The target was the MalT-like TPR region domain-containing protein from leotiomyceta.

Target sequence: MCQRALLGYEKACGPNHTSTLNVVDTFGLLYKFQGNLDEAEKMYQRALQGYEKALGLENVARYRPALVTIENLGDLFAAQERLGEAKEMYSRACTCFQALLGPSSDICQRLERRLASLDAT

Starting minibinder sequence: SRMAEFKRMLGKAHQYLGWELDDLKAAGKEKSRMYKKLKAIRDAIKAEYKKDDLYEDEMLDFLDEIIDALIDALA

The predicted pose of the binder on its target:
Amino acid sequence: MCQRALLGYEKACGPNHTSTLNVVDTFGLLYKFQGNLDEAEKMYQRALQGYEKALGLENVARYRPALVTIENLGDLFAAQERLGEAKEMYSRACTCFQALLGPSSDICQRLERRLASLDAT
Amino acid sequence: SRMAEFKRMLGKAHQYLGWELDDLKAAGKEKSRMYKKLKAIRDAIKAEYKKDDLYEDEMLDFLDEIIDALIDALA
Repeated sequence: MCQRALLGYEKACGPNHTSTLNVVDTFGLLYKFQGNLDEAEKMYQRALQGYEKALGLENVARYRPALVTIENLGDLFAAQERLGEAKEMYSRACTCFQALLGPSSDICQRLERRLASLDAT
Repeated sequence: SRMAEFKRMLGKAHQYLGWELDDLKAAGKEKSRMYKKLKAIRDAIKAEYKKDDLYEDEMLDFLDEIIDALIDALA
């Protein structure tokens, strides 16, 4: 049901429309809170792939909604104790947010704390 | 806490739907069926954010409603 509805929206808006991906990310948040972690991962991966296709890898690194998706994947992997994968996502987001907003930003400080937390375990 | 986690999730969802509504408005679709439905969903999320002392069942029931509403909005 969800995938069919998203496909229809994608057809209506165009396959690379970043607007579709905001809704896909929203589904990811809802599924994660419900404990539907497999569905949440499918949504976030679809959103990230859509951003990469729509923008290209260089522009994904500069687009805040795409970086938030990467952070969301980090959170999801951490919740599943997939710590190596979580660290990879947080590191990627942190590097990009440092370049975009500066290392003193709240987002960068949060990601640094999450990375430090993973190393302490 | 579980309630704090719920509110953080609602805040993020509110933000993402705000970005979507902005994109639809920029595309000239502010009066579309989708815009109206997403705005109603976003408003419901904001109202839910103001609630306190929710049980797990109430949180999950709200999320089921929002998921169904999102699917309907995209239809």

All structures and changes in binding described here were predicted, not measured.

## Mutant 1: F6I

Binder F6, in helix 1 of the starting template, rested against target F33. On a quick computed pass, F6I seemed to hurt binding. I6 still reached target F33, but binder R2 lost its hydrogen bond to that residue's backbone, and binder E5 lost touch with it too. The phenyl ring may have helped position these neighbours.

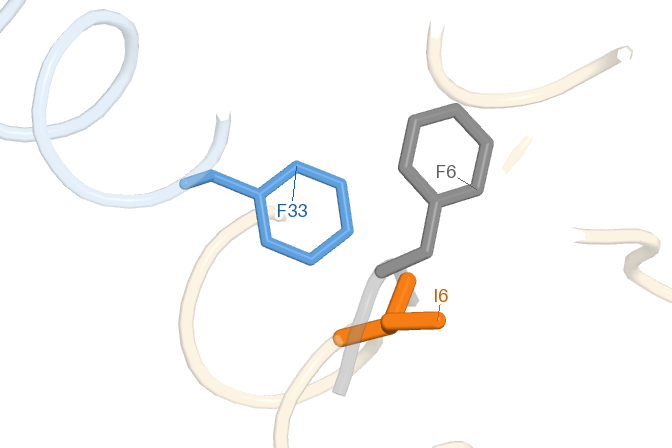
F6I beside target F33, with the old side chain in gray, the new one in orange and the target in blue. Each close-up shows one of several predicted models, with close polar atoms joined by dashes; the text counts only contacts that most of the models share.

## Mutant 2: A13T+Y16I+I66H

Binder A13 grazed target T26 and L29, while binder I66 met target L30. Binder Y16 lay against target D25, L29 and V68 and hydrogen-bonded to N72. The predicted binding outcome, relative to the template, was a loss. T13 remained marginal, I16 touched only target N22 and V68, and H66 made no lasting contact. Either Y16I or I66H could plausibly explain the drop.

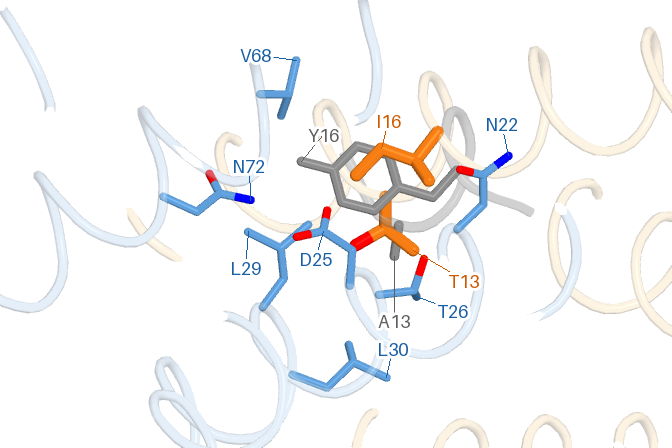
Y16I and A13T near target N22, D25, T26, L29, V68 and N72.

## Mutant 3: E20M

Binder E20, in helix 1, hydrogen-bonded to target S19 and touched V23. Predicted affinity for E20M went up. M20 settled against target N22 and V23, and binder K12 gained a salt bridge to target E71 and a hydrogen bond to N72. In this setting, methionine may have covered target V23 without the cost of partly burying a charge. This mutant became the template.

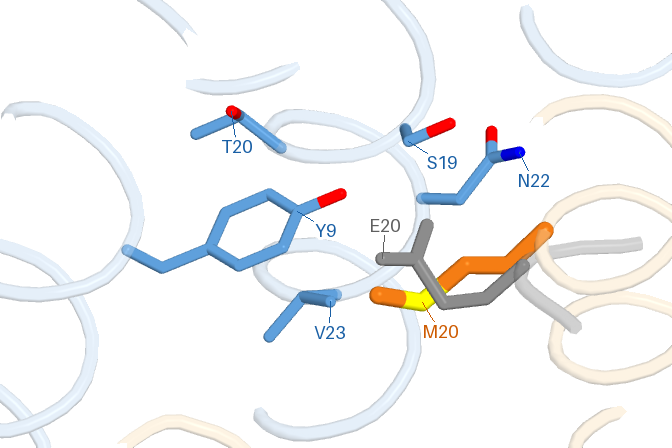
E20M among target Y9, S19, T20, N22 and V23.

## Mutant 4: L74M

Binder L74, at the end of helix 3, contacted target A5, Y9 and V23. L74M was expected to bind about as tightly as the template. M74 kept the same partners, suggesting that this patch accepted either hydrophobic side chain. The template kept leucine.

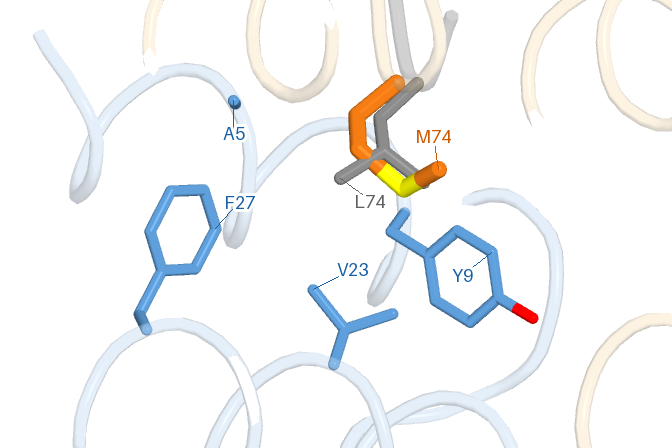
L74M beside target A5, Y9, V23 and F27.

## Mutant 5: E5R+F6Y+D64I

Binder E5 and F6 both leaned on target F33, and binder D64, in helix 3, hydrogen-bonded to target Q34. The modelled complex bearing these mutations was likely far looser than the template's. Y6 stayed on target F33, but R5 only brushed it, binder R2 lost its backbone hydrogen bond, and I64 found no stable partner. Weaker anchoring around target F33 and Q34 was a plausible cause, though no mutation could be singled out.

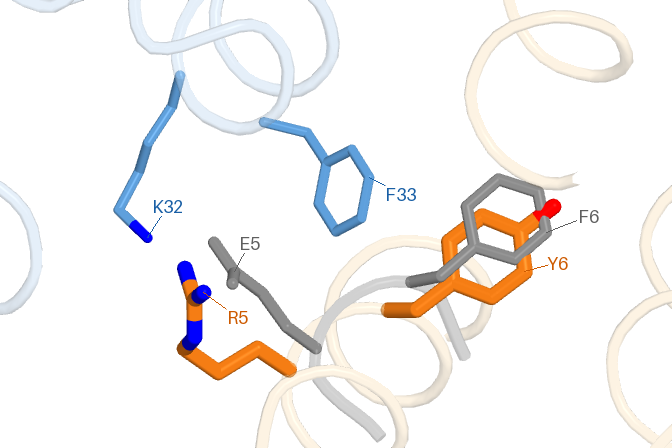
E5R and F6Y next to target K32 and F33.

## Mutant 6: R2S+M20E+D64Y

Binder R2 held target F33, binder M20 touched target N22 and V23, and binder D64 hydrogen-bonded to target Q34. In the prediction, the combination seemed to hurt binding badly. S2 scarcely reached target F33, E20 hydrogen-bonded to target S19 and N22, and Y64 kept the bond to target Q34 while touching L30. Binder K12 lost its salt bridge to target E71. The lost anchors may have outweighed the new contacts, but each mutation's share was unresolved.

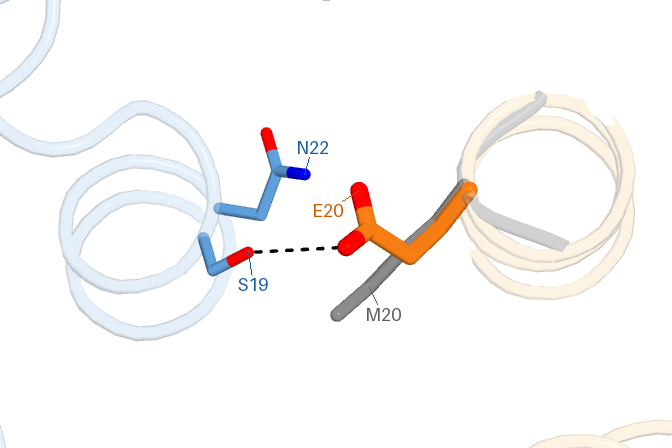
M20E near target S19 and N22, with the old binder laid onto the new pose.

## Mutant 7: F6I

Binder F6, still against target F33, was mutated this time in the template carrying E20M. Predicted affinity fell sharply. I6 kept the contact, but binder R2 let go of target F33 entirely, and binder Y16 lost its hydrogen bond to target N72. As in mutant 1, branched isoleucine appeared to support the surrounding contacts less well than the flat ring.

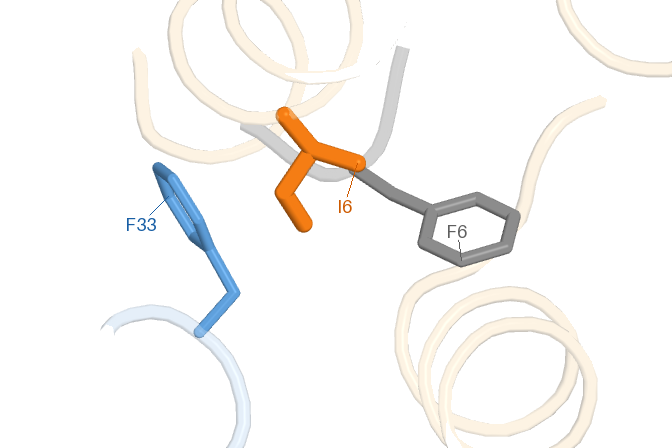
F6I against target F33.

## Mutant 8: K12R+Y16F+I71K

Binder K12 formed salt bridges with target E71 and D75, binder Y16 hydrogen-bonded to target D25, P65, T69 and N72, and binder I71 touched target M1, C2 and A5. The mutant was expected to bind more weakly than the template. R12 kept the salt bridges but lay near positively charged target R110 as well as R114, and K71 kept its neighbours. F16 preserved the ring contacts without the hydrogen bonds. The missing hydroxyl was a likely contributor, although it was not tested alone.

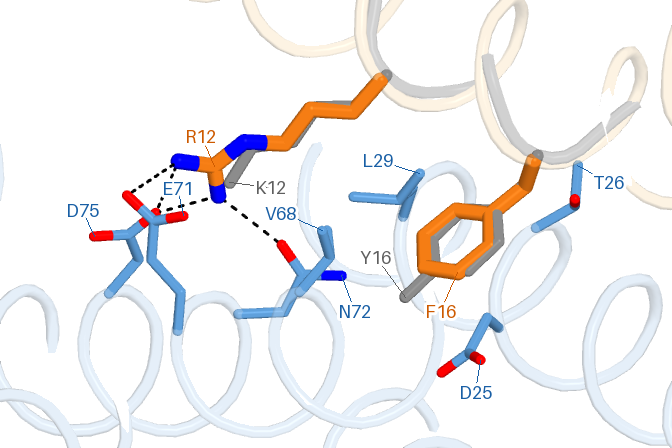
Y16F and K12R among target D25, L29, V68, E71, N72 and D75.

## Mutant 9: R8Y

Binder R8, in helix 1, had no persistent contact with the target. The modelled complex bearing R8Y was likely tighter than the template's. Y8 hydrogen-bonded to target E71, D75 and R114 and lay against D75 and R110. A neutral ring whose hydroxyl can both donate and accept hydrogen bonds probably suited this patch of mixed charges better than another arginine. R8Y joined E20M in the template.

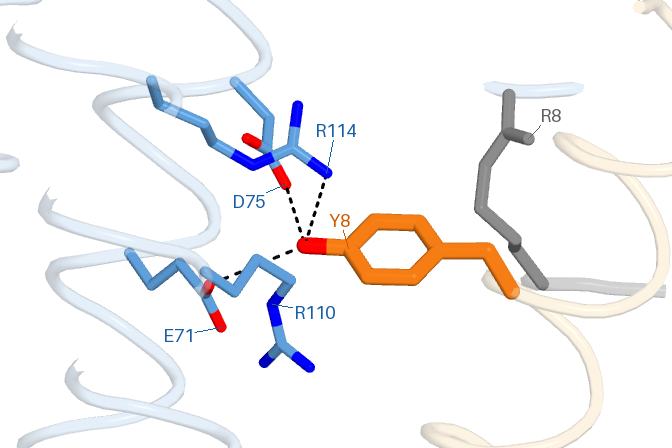
R8Y facing target E71, D75, R110 and R114.

## Mutant 10: L63V

Binder L63, in helix 3, touched target F33. Compared with the template, the predicted outcome for L63V was a wash. The smaller V63 contacted target L30, F33 and Q34, so a wider set of neighbours did not by itself bring a benefit. The template stayed as it was.

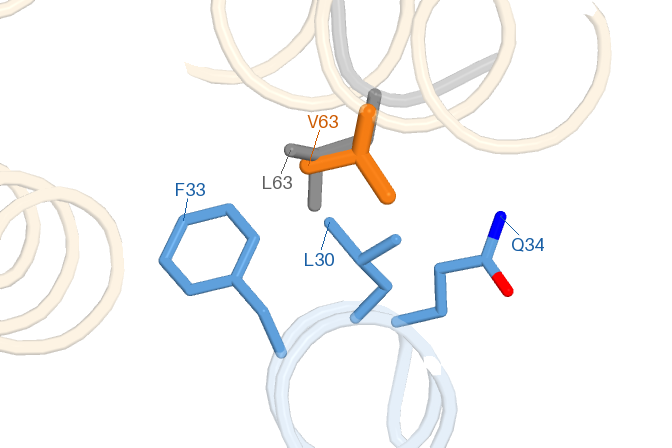
L63V beside target L30, F33 and Q34.

## Mutant 11: W19L

Binder W19, in helix 1, covered target R64, P65 and V68. Predicted affinity for W19L dropped steeply. L19 reached only target N22 and P65, and binder Y16 no longer lay against target P65. Leucine was probably too small to replace the broad indole surface on this stretch of the target.

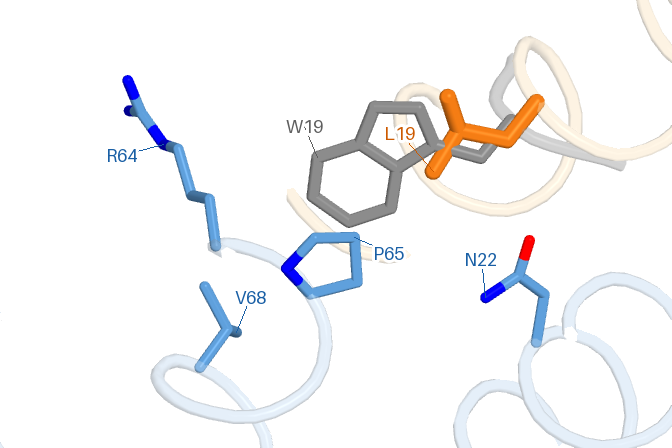
W19L near target N22, R64, P65 and V68.

## Mutant 12: M34W

Binder M34, in helix 2, sat against target Y9 and A12. M34W was expected to bind about as well as the template. W34 touched the same residues, suggesting that there was room for the larger ring but little extra surface for it to use. The mutation was not carried forward.

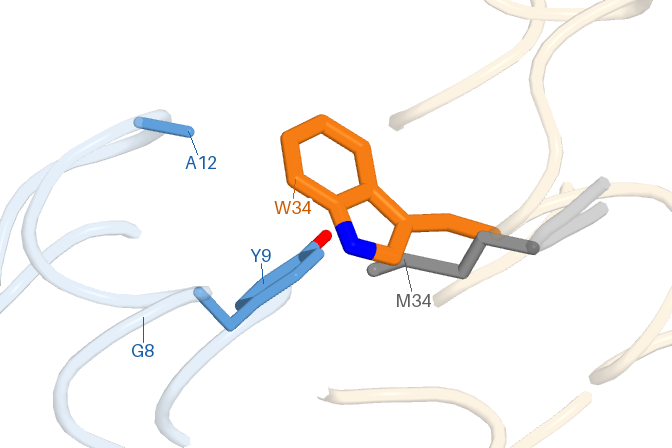
M34W next to target G8, Y9 and A12.

## Mutant 13: M20E+L63V+L74M

Binder M20 contacted target N22 and V23, binder L63 met target F33, and binder L74 touched target A5, Y9, V23 and F27. The computed complex was likely tighter than with the template. The restored E20 now hydrogen-bonded to target Y9 while lying against S19, N22 and V23. V63 added target L30 and Q34, and M74 lost target F27. Binder L17 also reached target T26, and binder D23 hydrogen-bonded to target N22.

On earlier templates, L63V and L74M had each been neutral and methionine had beaten glutamate at position 20. The gain therefore seemed to depend on context, perhaps a shift in fit that gave glutamate a better partner. All three mutations entered the template.

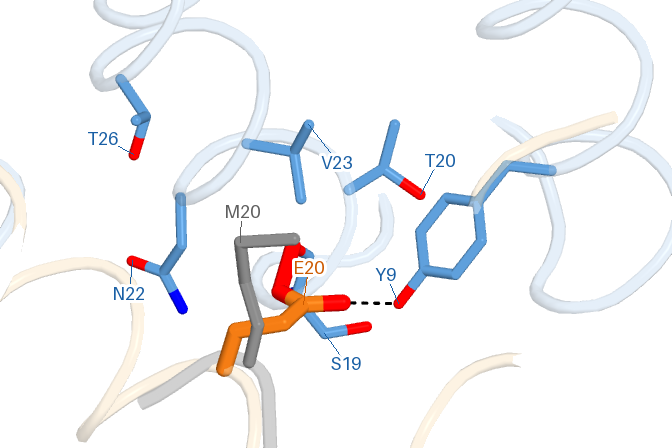
M20E among target Y9, S19, T20, N22, V23 and T26.

## Mutant 14: E5F

Binder E5 formed a salt bridge with target K32 and touched F33. On a quick computed pass, E5F seemed to hurt binding severely. F5 contacted both residues but could not pair with the lysine's charge, and binder Y8 slipped off target R110. Added hydrophobic surface was apparently a poor exchange for the salt bridge.

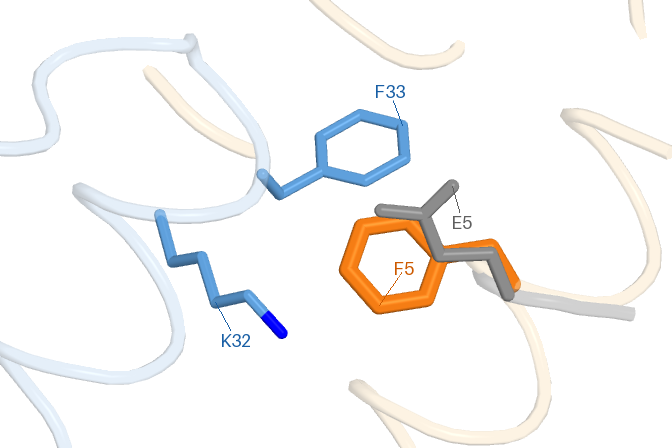
E5F beside target K32 and F33.

## Mutant 15: R2F

Binder R2, at the start of helix 1, lay against target F33 and hydrogen-bonded to its backbone. The predicted outcome for R2F was neither gain nor loss. F2 stayed on target F33 without the hydrogen bond, and binder E5 lost its contacts with target K32 and F33. Ring contact may have compensated, but the contacts did not clearly explain this tolerance. The template kept R2.

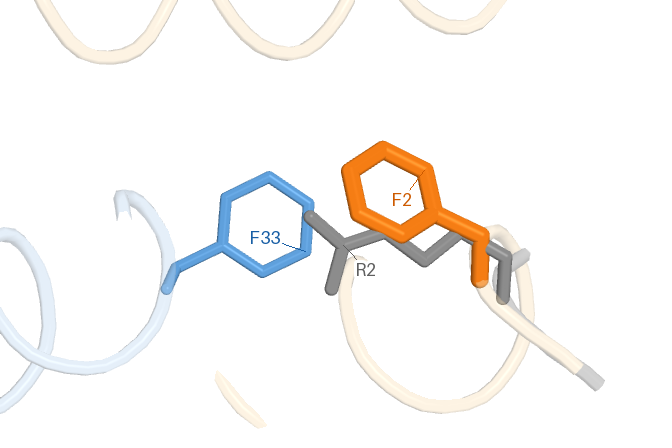
R2F next to target F33.

## Mutant 16: R2W+K12F+M59W

Binder R2 and M59 both touched target F33. Binder K12 lay across target L29 and V68, paired with E71 and D75, and hydrogen-bonded to N72. Predicted affinity went far down. W2 only skimmed target F33, while W59 stayed on it. F12 kept the nonpolar contacts but none of the polar ones, and binder Y16 lost its bond to target N72. Removing the lysine from the acidic patch probably contributed, though the tryptophans could not be ruled out.

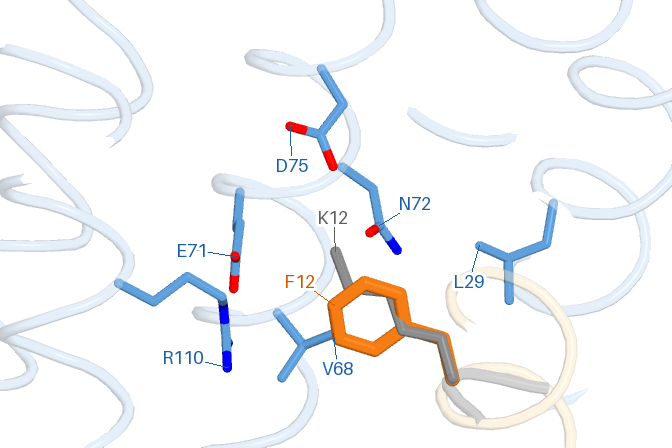
K12F among target L29, V68, E71, N72, D75 and R110.

## Final design and target preferences

The best design was mutant 13, which differed from the start by R8Y+L63V+L74M. It was predicted to bind far better than the start, with a confidently modelled interface.

Final sequence: SRMAEFKYMLGKAHQYLGWELDDLKAAGKEKSRMYKKLKAIRDAIKAEYKKDDLYEDEMLDFVDEIIDALIDAMA

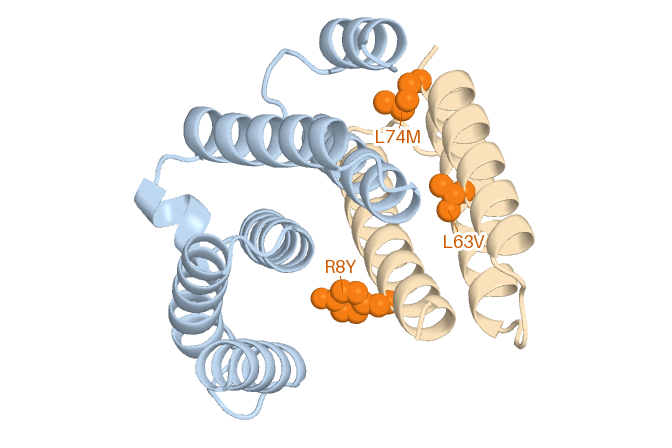
The whole final complex, with the target in pale blue, the binder in pale orange and the side chains that differ from the start as orange spheres.

The predictions favored an interface carried by binder helices 1 and 3. In helix 1, they preferred phenylalanine at position 6 against target F33, tyrosine at 8 against target D75, R110 and R114, and tryptophan at 19 over target R64, P65 and V68. Glutamate at 5 suited target K32, although its salt bridge was dispensable in R2F. Combined mutants also pointed, less firmly, to lysine at 12 for target E71 and D75 and to a hydrogen-bonding tyrosine at 16.

Helix 3 supplied mostly hydrophobic side chains, running from binder M59, L60 and V63 at target F33, through binder I66, I67, L70 and I71 around target L30 and F27, to binder M74 at target Y9 and V23. Binder positions 2, 34, 63 and 74 each tolerated a hydrophobic replacement, while the choice between methionine and glutamate at 20 appeared to depend on the rest of the design. The predictions argued against replacing the rings at 6 or 19 with smaller aliphatic side chains, placing phenylalanine at 5, and combinations that stripped the polar groups from 12 or 16.